# Fitting a nanobody to the RelE toxin

How can a binder cover exposed hydrophobic side chains while satisfying the charges beside them? That is the problem on this largely helical face of RelE, a bacterial addiction module toxin, where tryptophan and valine lie among acidic residues.

Target sequence: MKVIWTPQALQDSEAIWEYLVTKNPVAAVKMDELFETAAERLIEFPYMGHAGEISGTLEVFPHENYRLVYEVSGESVWILALVHTSQLWPPVK

Starting nanobody: QVQLQESGGGLVQAGGSLRLSCTVSGRLGLSAALGWFRQAAGKGREFVAAMQWHKSTTYHTDSVKGRFTISKDSAKNTMYLQMNSLKPEDTAVYYCAHLENPLGVTDPEEYDNWGQGTQVTVSS

All structures and binding outcomes here are computational estimates, not measurements. Numbering is sequential along each chain. Every replacement is in the nanobody, and each mutant is compared with the parent sequence, the best design so far.

## Mutant 1

Problem: What does L103Y in CDR3 do?

Solution: The mutant is predicted to bind far worse. L103 rests against the target's P25, V26 and V29, whereas the tyrosine version has no reliable pose. A bulky ring with a polar tip probably fits this nonpolar patch poorly.

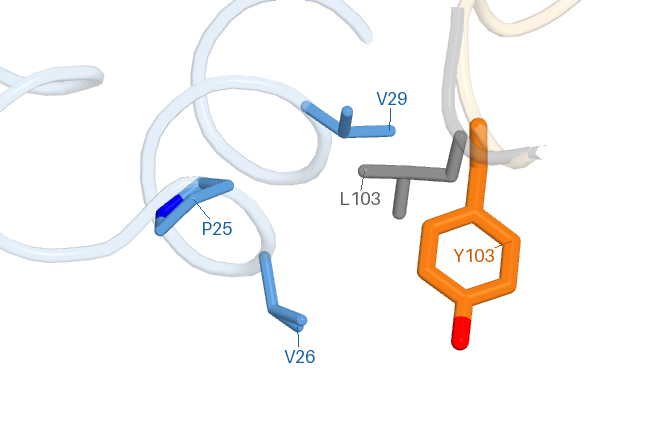
L103Y laid onto the parent's pose near target P25, V26 and V29, with the old side chain gray, the new one orange and target residues blue. These views use one predicted model apiece and draw its polar contacts as dashes; the text counts only contacts that most of the models share.

## Mutant 2

Problem: How does S31V in CDR1 fare?

Solution: The modelled interface deteriorates sharply. S31 hydrogen-bonds to the target's D32, and the mutant cannot be placed with confidence. A small polar side chain may suit that carboxylate better than branched, nonpolar valine.

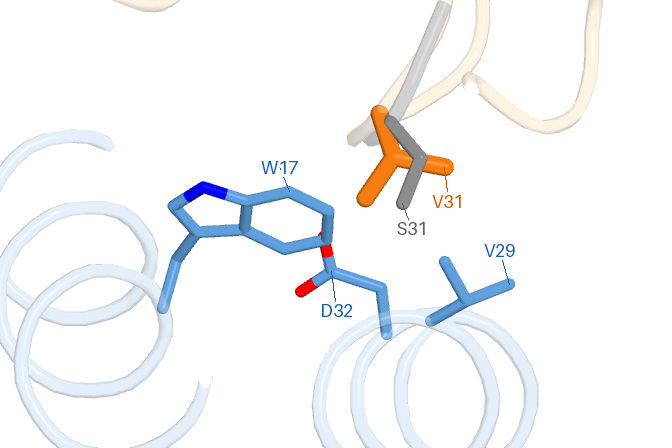
S31V laid onto the parent's pose, with target W17, V29 and D32.

## Mutant 3

Problem: What follows from L103A in CDR3?

Solution: Predicted binding is much weaker, and the pose becomes uncertain. Alanine is nonpolar but presumably too short to cover the target's P25, V26 and V29 as leucine does.

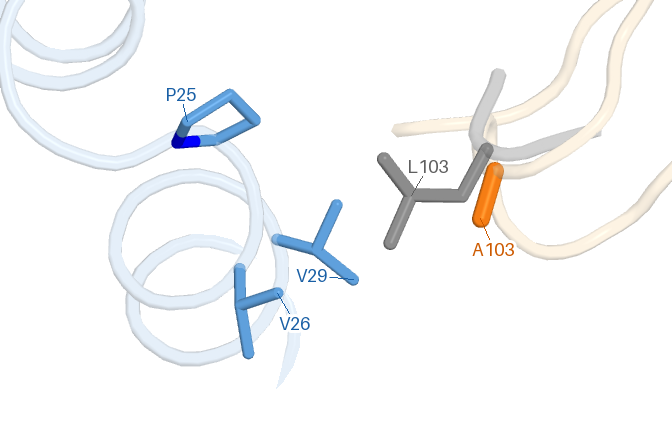
L103A laid onto the parent's pose, with target P25, V26 and V29.

## Mutant 4

Problem: What is the effect of H54R in CDR2?

Solution: The mutant is expected to be a far weaker binder. H54 only grazes the target's L10 and E14. Arginine could in principle pair with the glutamate, yet no dependable pose emerges. Such light contacts do not explain the loss.

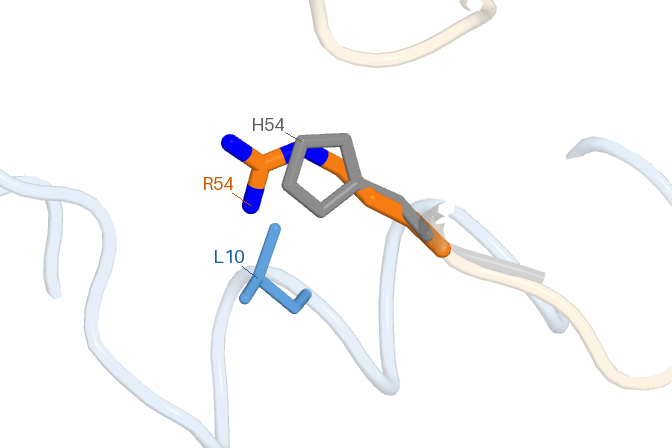
H54R laid onto the parent's pose, with target L10.

## Mutant 5

Problem: How do L30I and S31W act together in CDR1?

Solution: The modelled interface deteriorates greatly, leaving no trustworthy pose. In the parent, L30 lies against the target's W5, D32 and E36, its backbone hydrogen-bonding to E36, while S31 bonds to D32. Isoleucine's different branching or tryptophan's bulk could disturb this arrangement.

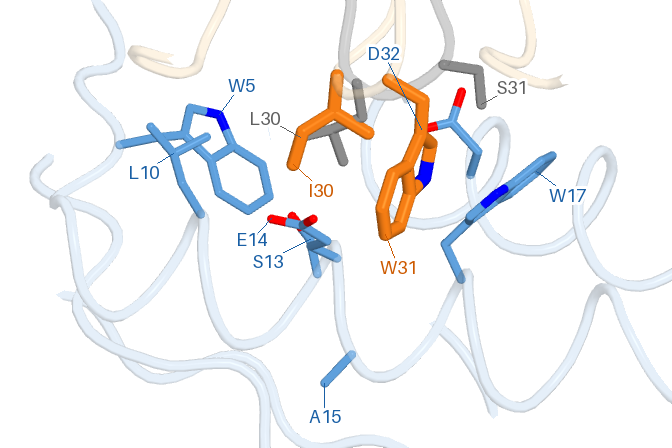
L30I and S31W, with target W5, L10, S13, E14, A15, W17 and D32.

## Mutant 6

Problem: What happens with K55F in CDR2?

Solution: The mutant is predicted to bind much worse and has no settled pose. K55 runs alongside the target's E14 and W17 and forms a salt bridge with D32. Phenylalanine offers nonpolar surface but no charge, which this acidic neighborhood probably needs.

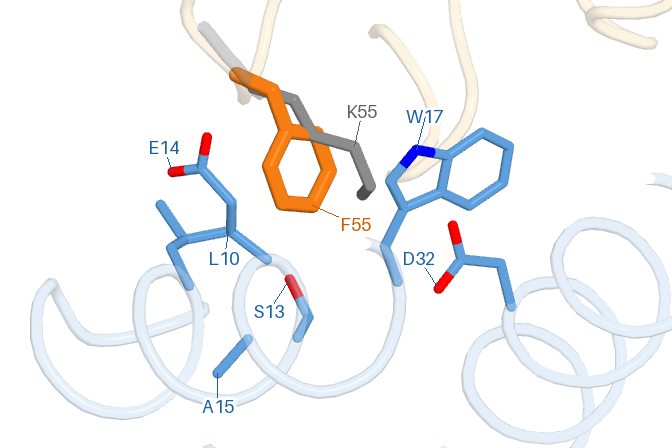
K55F laid onto the parent's pose, with target L10, S13, E14, A15, W17 and D32.

## Mutant 7

Problem: What does P102L change in CDR3?

Solution: Predicted binding is far weaker. Leucine still meets the target's W17, as proline does, but the neighboring L103 loses contact with target V29. Proline's rigid ring may hold the loop in shape for that neighbor.

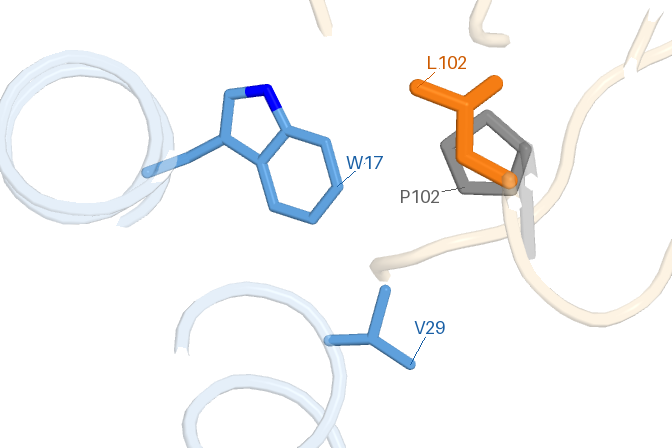
P102L, with target W17 and V29.

## Mutant 8

Problem: How does L103K in CDR3 compare?

Solution: A much weaker binder is expected, with no credible pose. Lysine replaces leucine's nonpolar tip with a charge, for which the target's P25, V26 and V29 offer no side-chain partner, a likely reason for the loss.

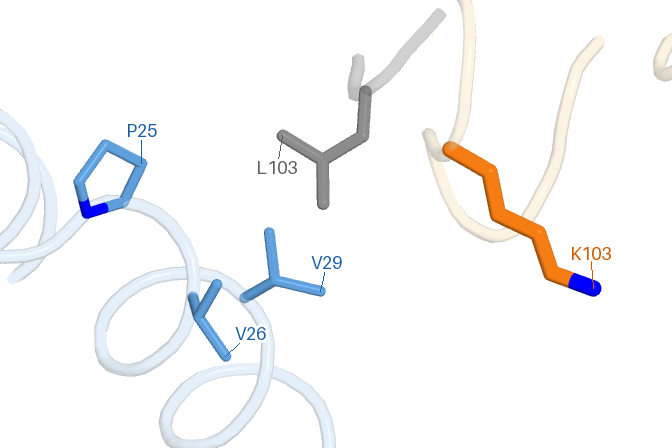
L103K, with target P25, V26 and V29.

## Mutant 9

Problem: What comes of L103Q in CDR3?

Solution: The modelled interface deteriorates severely. Leucine covers the target's P25, V26 and V29, but glutamine merely brushes V26. As their sizes are similar, the patch appears to need nonpolar character as well as reach.

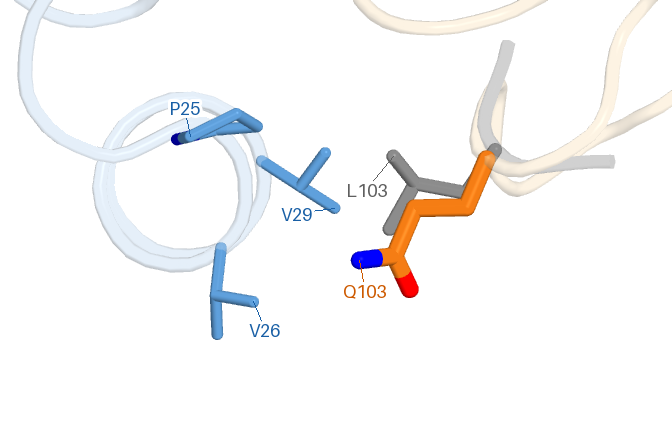
L103Q, with target P25, V26 and V29.

## Mutant 10

Problem: What results from L30I with S31A in CDR1?

Solution: The pair is predicted to bind far worse. The parent's contacts with target W5, D32 and E36 give way to an uncertain pose. Alanine is small, so bulk at position 31 cannot be the whole story. Either the missing hydroxyl or the isoleucine could be responsible.

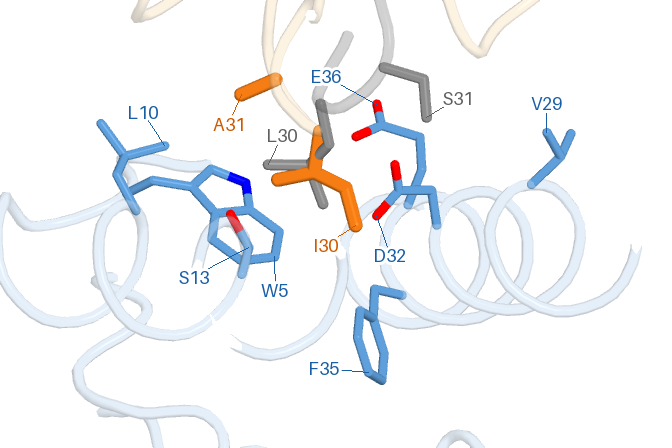
L30I and S31A, with target W5, L10, S13, V29, D32, F35 and E36.

## Mutant 11

Problem: What do G29S in CDR1 and T106Y in CDR3 do together?

Solution: The modelled interface improves, and this mutant becomes the parent sequence. Serine, like glycine, only skims the target's E36, and neither residue at 106 keeps steady target contact. The nanobody's R27 even loses its salt bridge to target E40. The contacts do not explain the gain, and neither replacement can be credited alone.

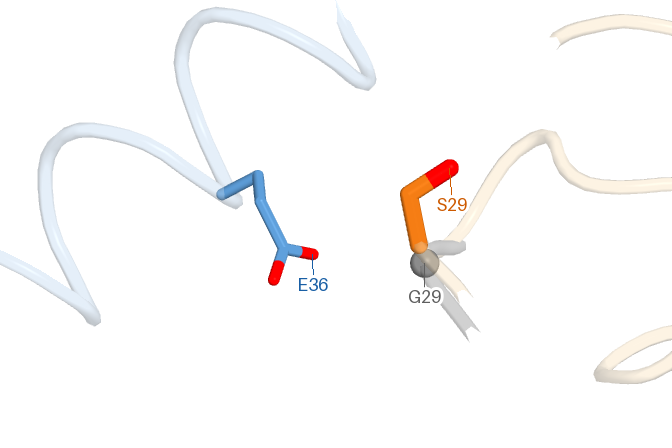
G29S, with target E36.

## Mutant 12

Problem: How does Q52M in CDR2 fare?

Solution: Predicted binding is stronger, so M52 joins S29 and Y106 in the parent sequence. Both glutamine and methionine lie against the target's W17, but a flexible, nonpolar thioether plausibly suits the indole ring better than an amide does.

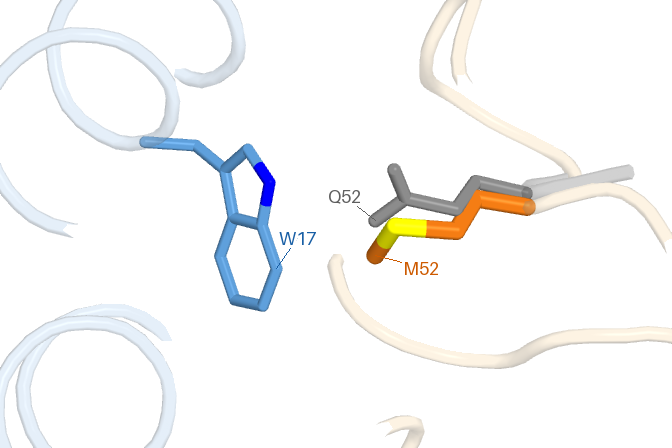
Q52M, with target W17.

## Mutant 13

Problem: What is the effect of L99A in CDR3?

Solution: The mutant is expected to be a far weaker binder. Neither residue steadily touches the target, yet contacts shift elsewhere. The nanobody's S31 and S56 gain hydrogen bonds to target D32 and E18, and its T57 reaches W17. Meanwhile S29, S31 and P102 lose their packing against target E36, D32 and W17, respectively. L99 may support the loops from within.

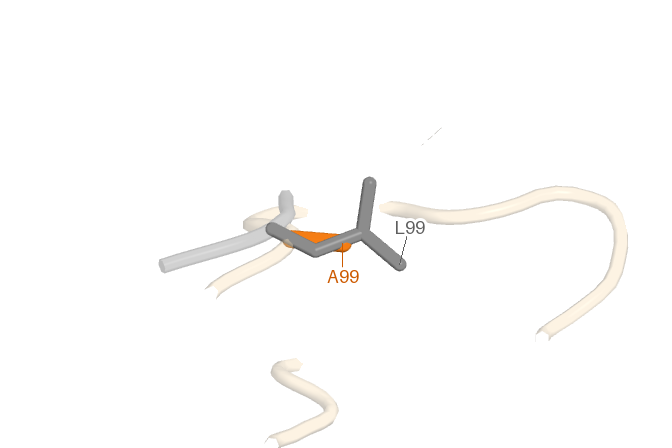
L99A, with no target residue close enough to draw.

## Mutant 14

Problem: What follows from D107N in CDR3?

Solution: Predicted binding is essentially unchanged, and the parent sequence stays. Neither side chain makes lasting target contact, so this charge seems to matter little.

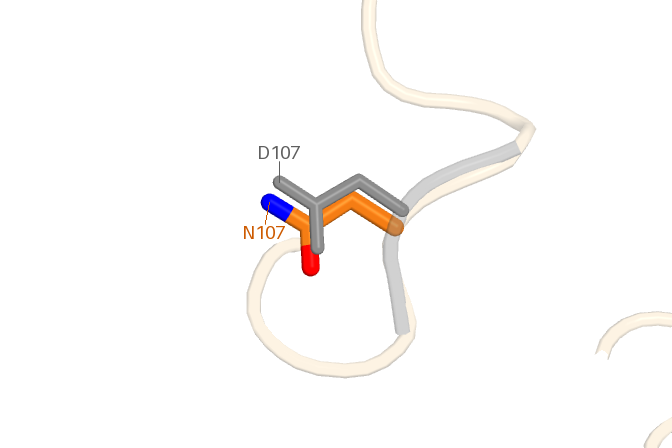
D107N, with no target residue close enough to draw.

## Mutant 15

Problem: What does L30N do in CDR1?

Solution: The mutant is predicted to bind much worse, and its placement is unreliable. L30 now nestles among the target's W5, S13, D32, F35 and E36, keeping its backbone bond to E36. Polar asparagine probably cannot replace leucine's fit against the aromatic rings.

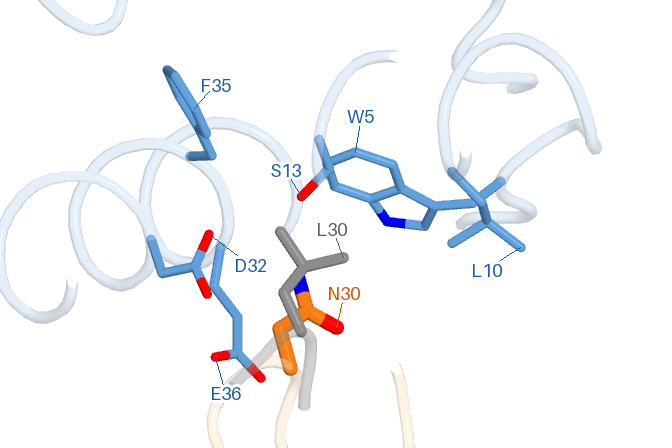
L30N, with target W5, L10, S13, D32, F35 and E36.

## Mutant 16

Problem: How do L99A and E110K combine in CDR3?

Solution: The modelled interface is about as good as before, and the parent sequence is kept. Neither position steadily contacts the target, before or after. The nanobody's R27, S31 and N101 regain, respectively, a salt bridge to target E40, a hydrogen bond to D32 and packing against V29. Its S29 loses packing with target E36, and L30 with S13 and E36. E110K appears to offset the cost of L99A, perhaps through more favorable charge toward this acidic face.

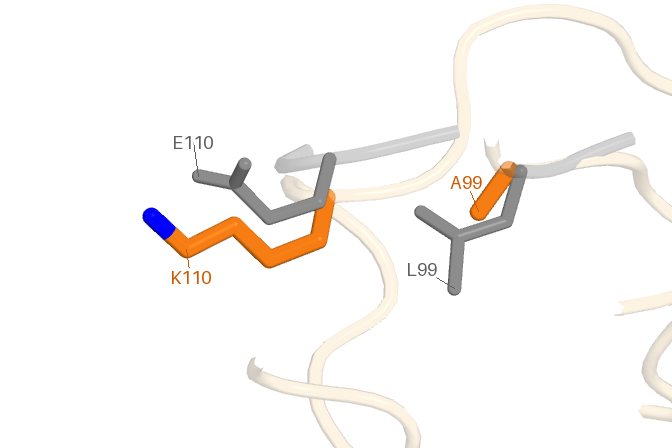
L99A and E110K, with no target residue close enough to draw.

## What this target wants

The best design is mutant 12, carrying G29S, Q52M and T106Y. It is predicted to bind far better than the start, with a confidently modelled interface.

Final nanobody: QVQLQESGGGLVQAGGSLRLSCTVSGRLSLSAALGWFRQAAGKGREFVAAMMWHKSTTYHTDSVKGRFTISKDSAKNTMYLQMNSLKPEDTAVYYCAHLENPLGVYDPEEYDNWGQGTQVTVSS

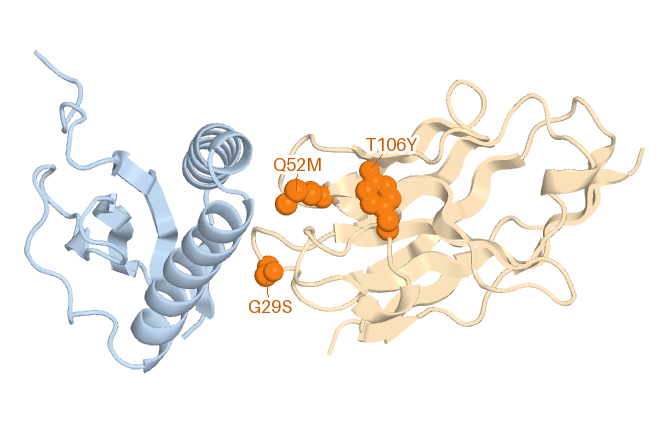
The whole final complex, with the target pale blue, the nanobody pale orange and side chains that differ from the start as orange spheres.

The predictions favor well-fitted nonpolar side chains: leucine at 30 against target W5 and F35, leucine at 103 over target P25, V26 and V29, and methionine at 52 and proline at 102 against target W17.

Around these, they favor polar partners for the target's acids: K55 and a small S31 at D32, S56 hydrogen-bonding to E14, and R27 with the backbone of L30 at E36. The nanobody's S29 and Y106 are favored as a pair, and H54 is worth keeping beside target L10.

The models argue against small, aromatic or polar substitutes at 103, asparagine at 30, valine at 31, arginine at 54, phenylalanine at 55 and leucine at 102. They also disfavor trimming L99 on its own, even though it has no steady contact with the target.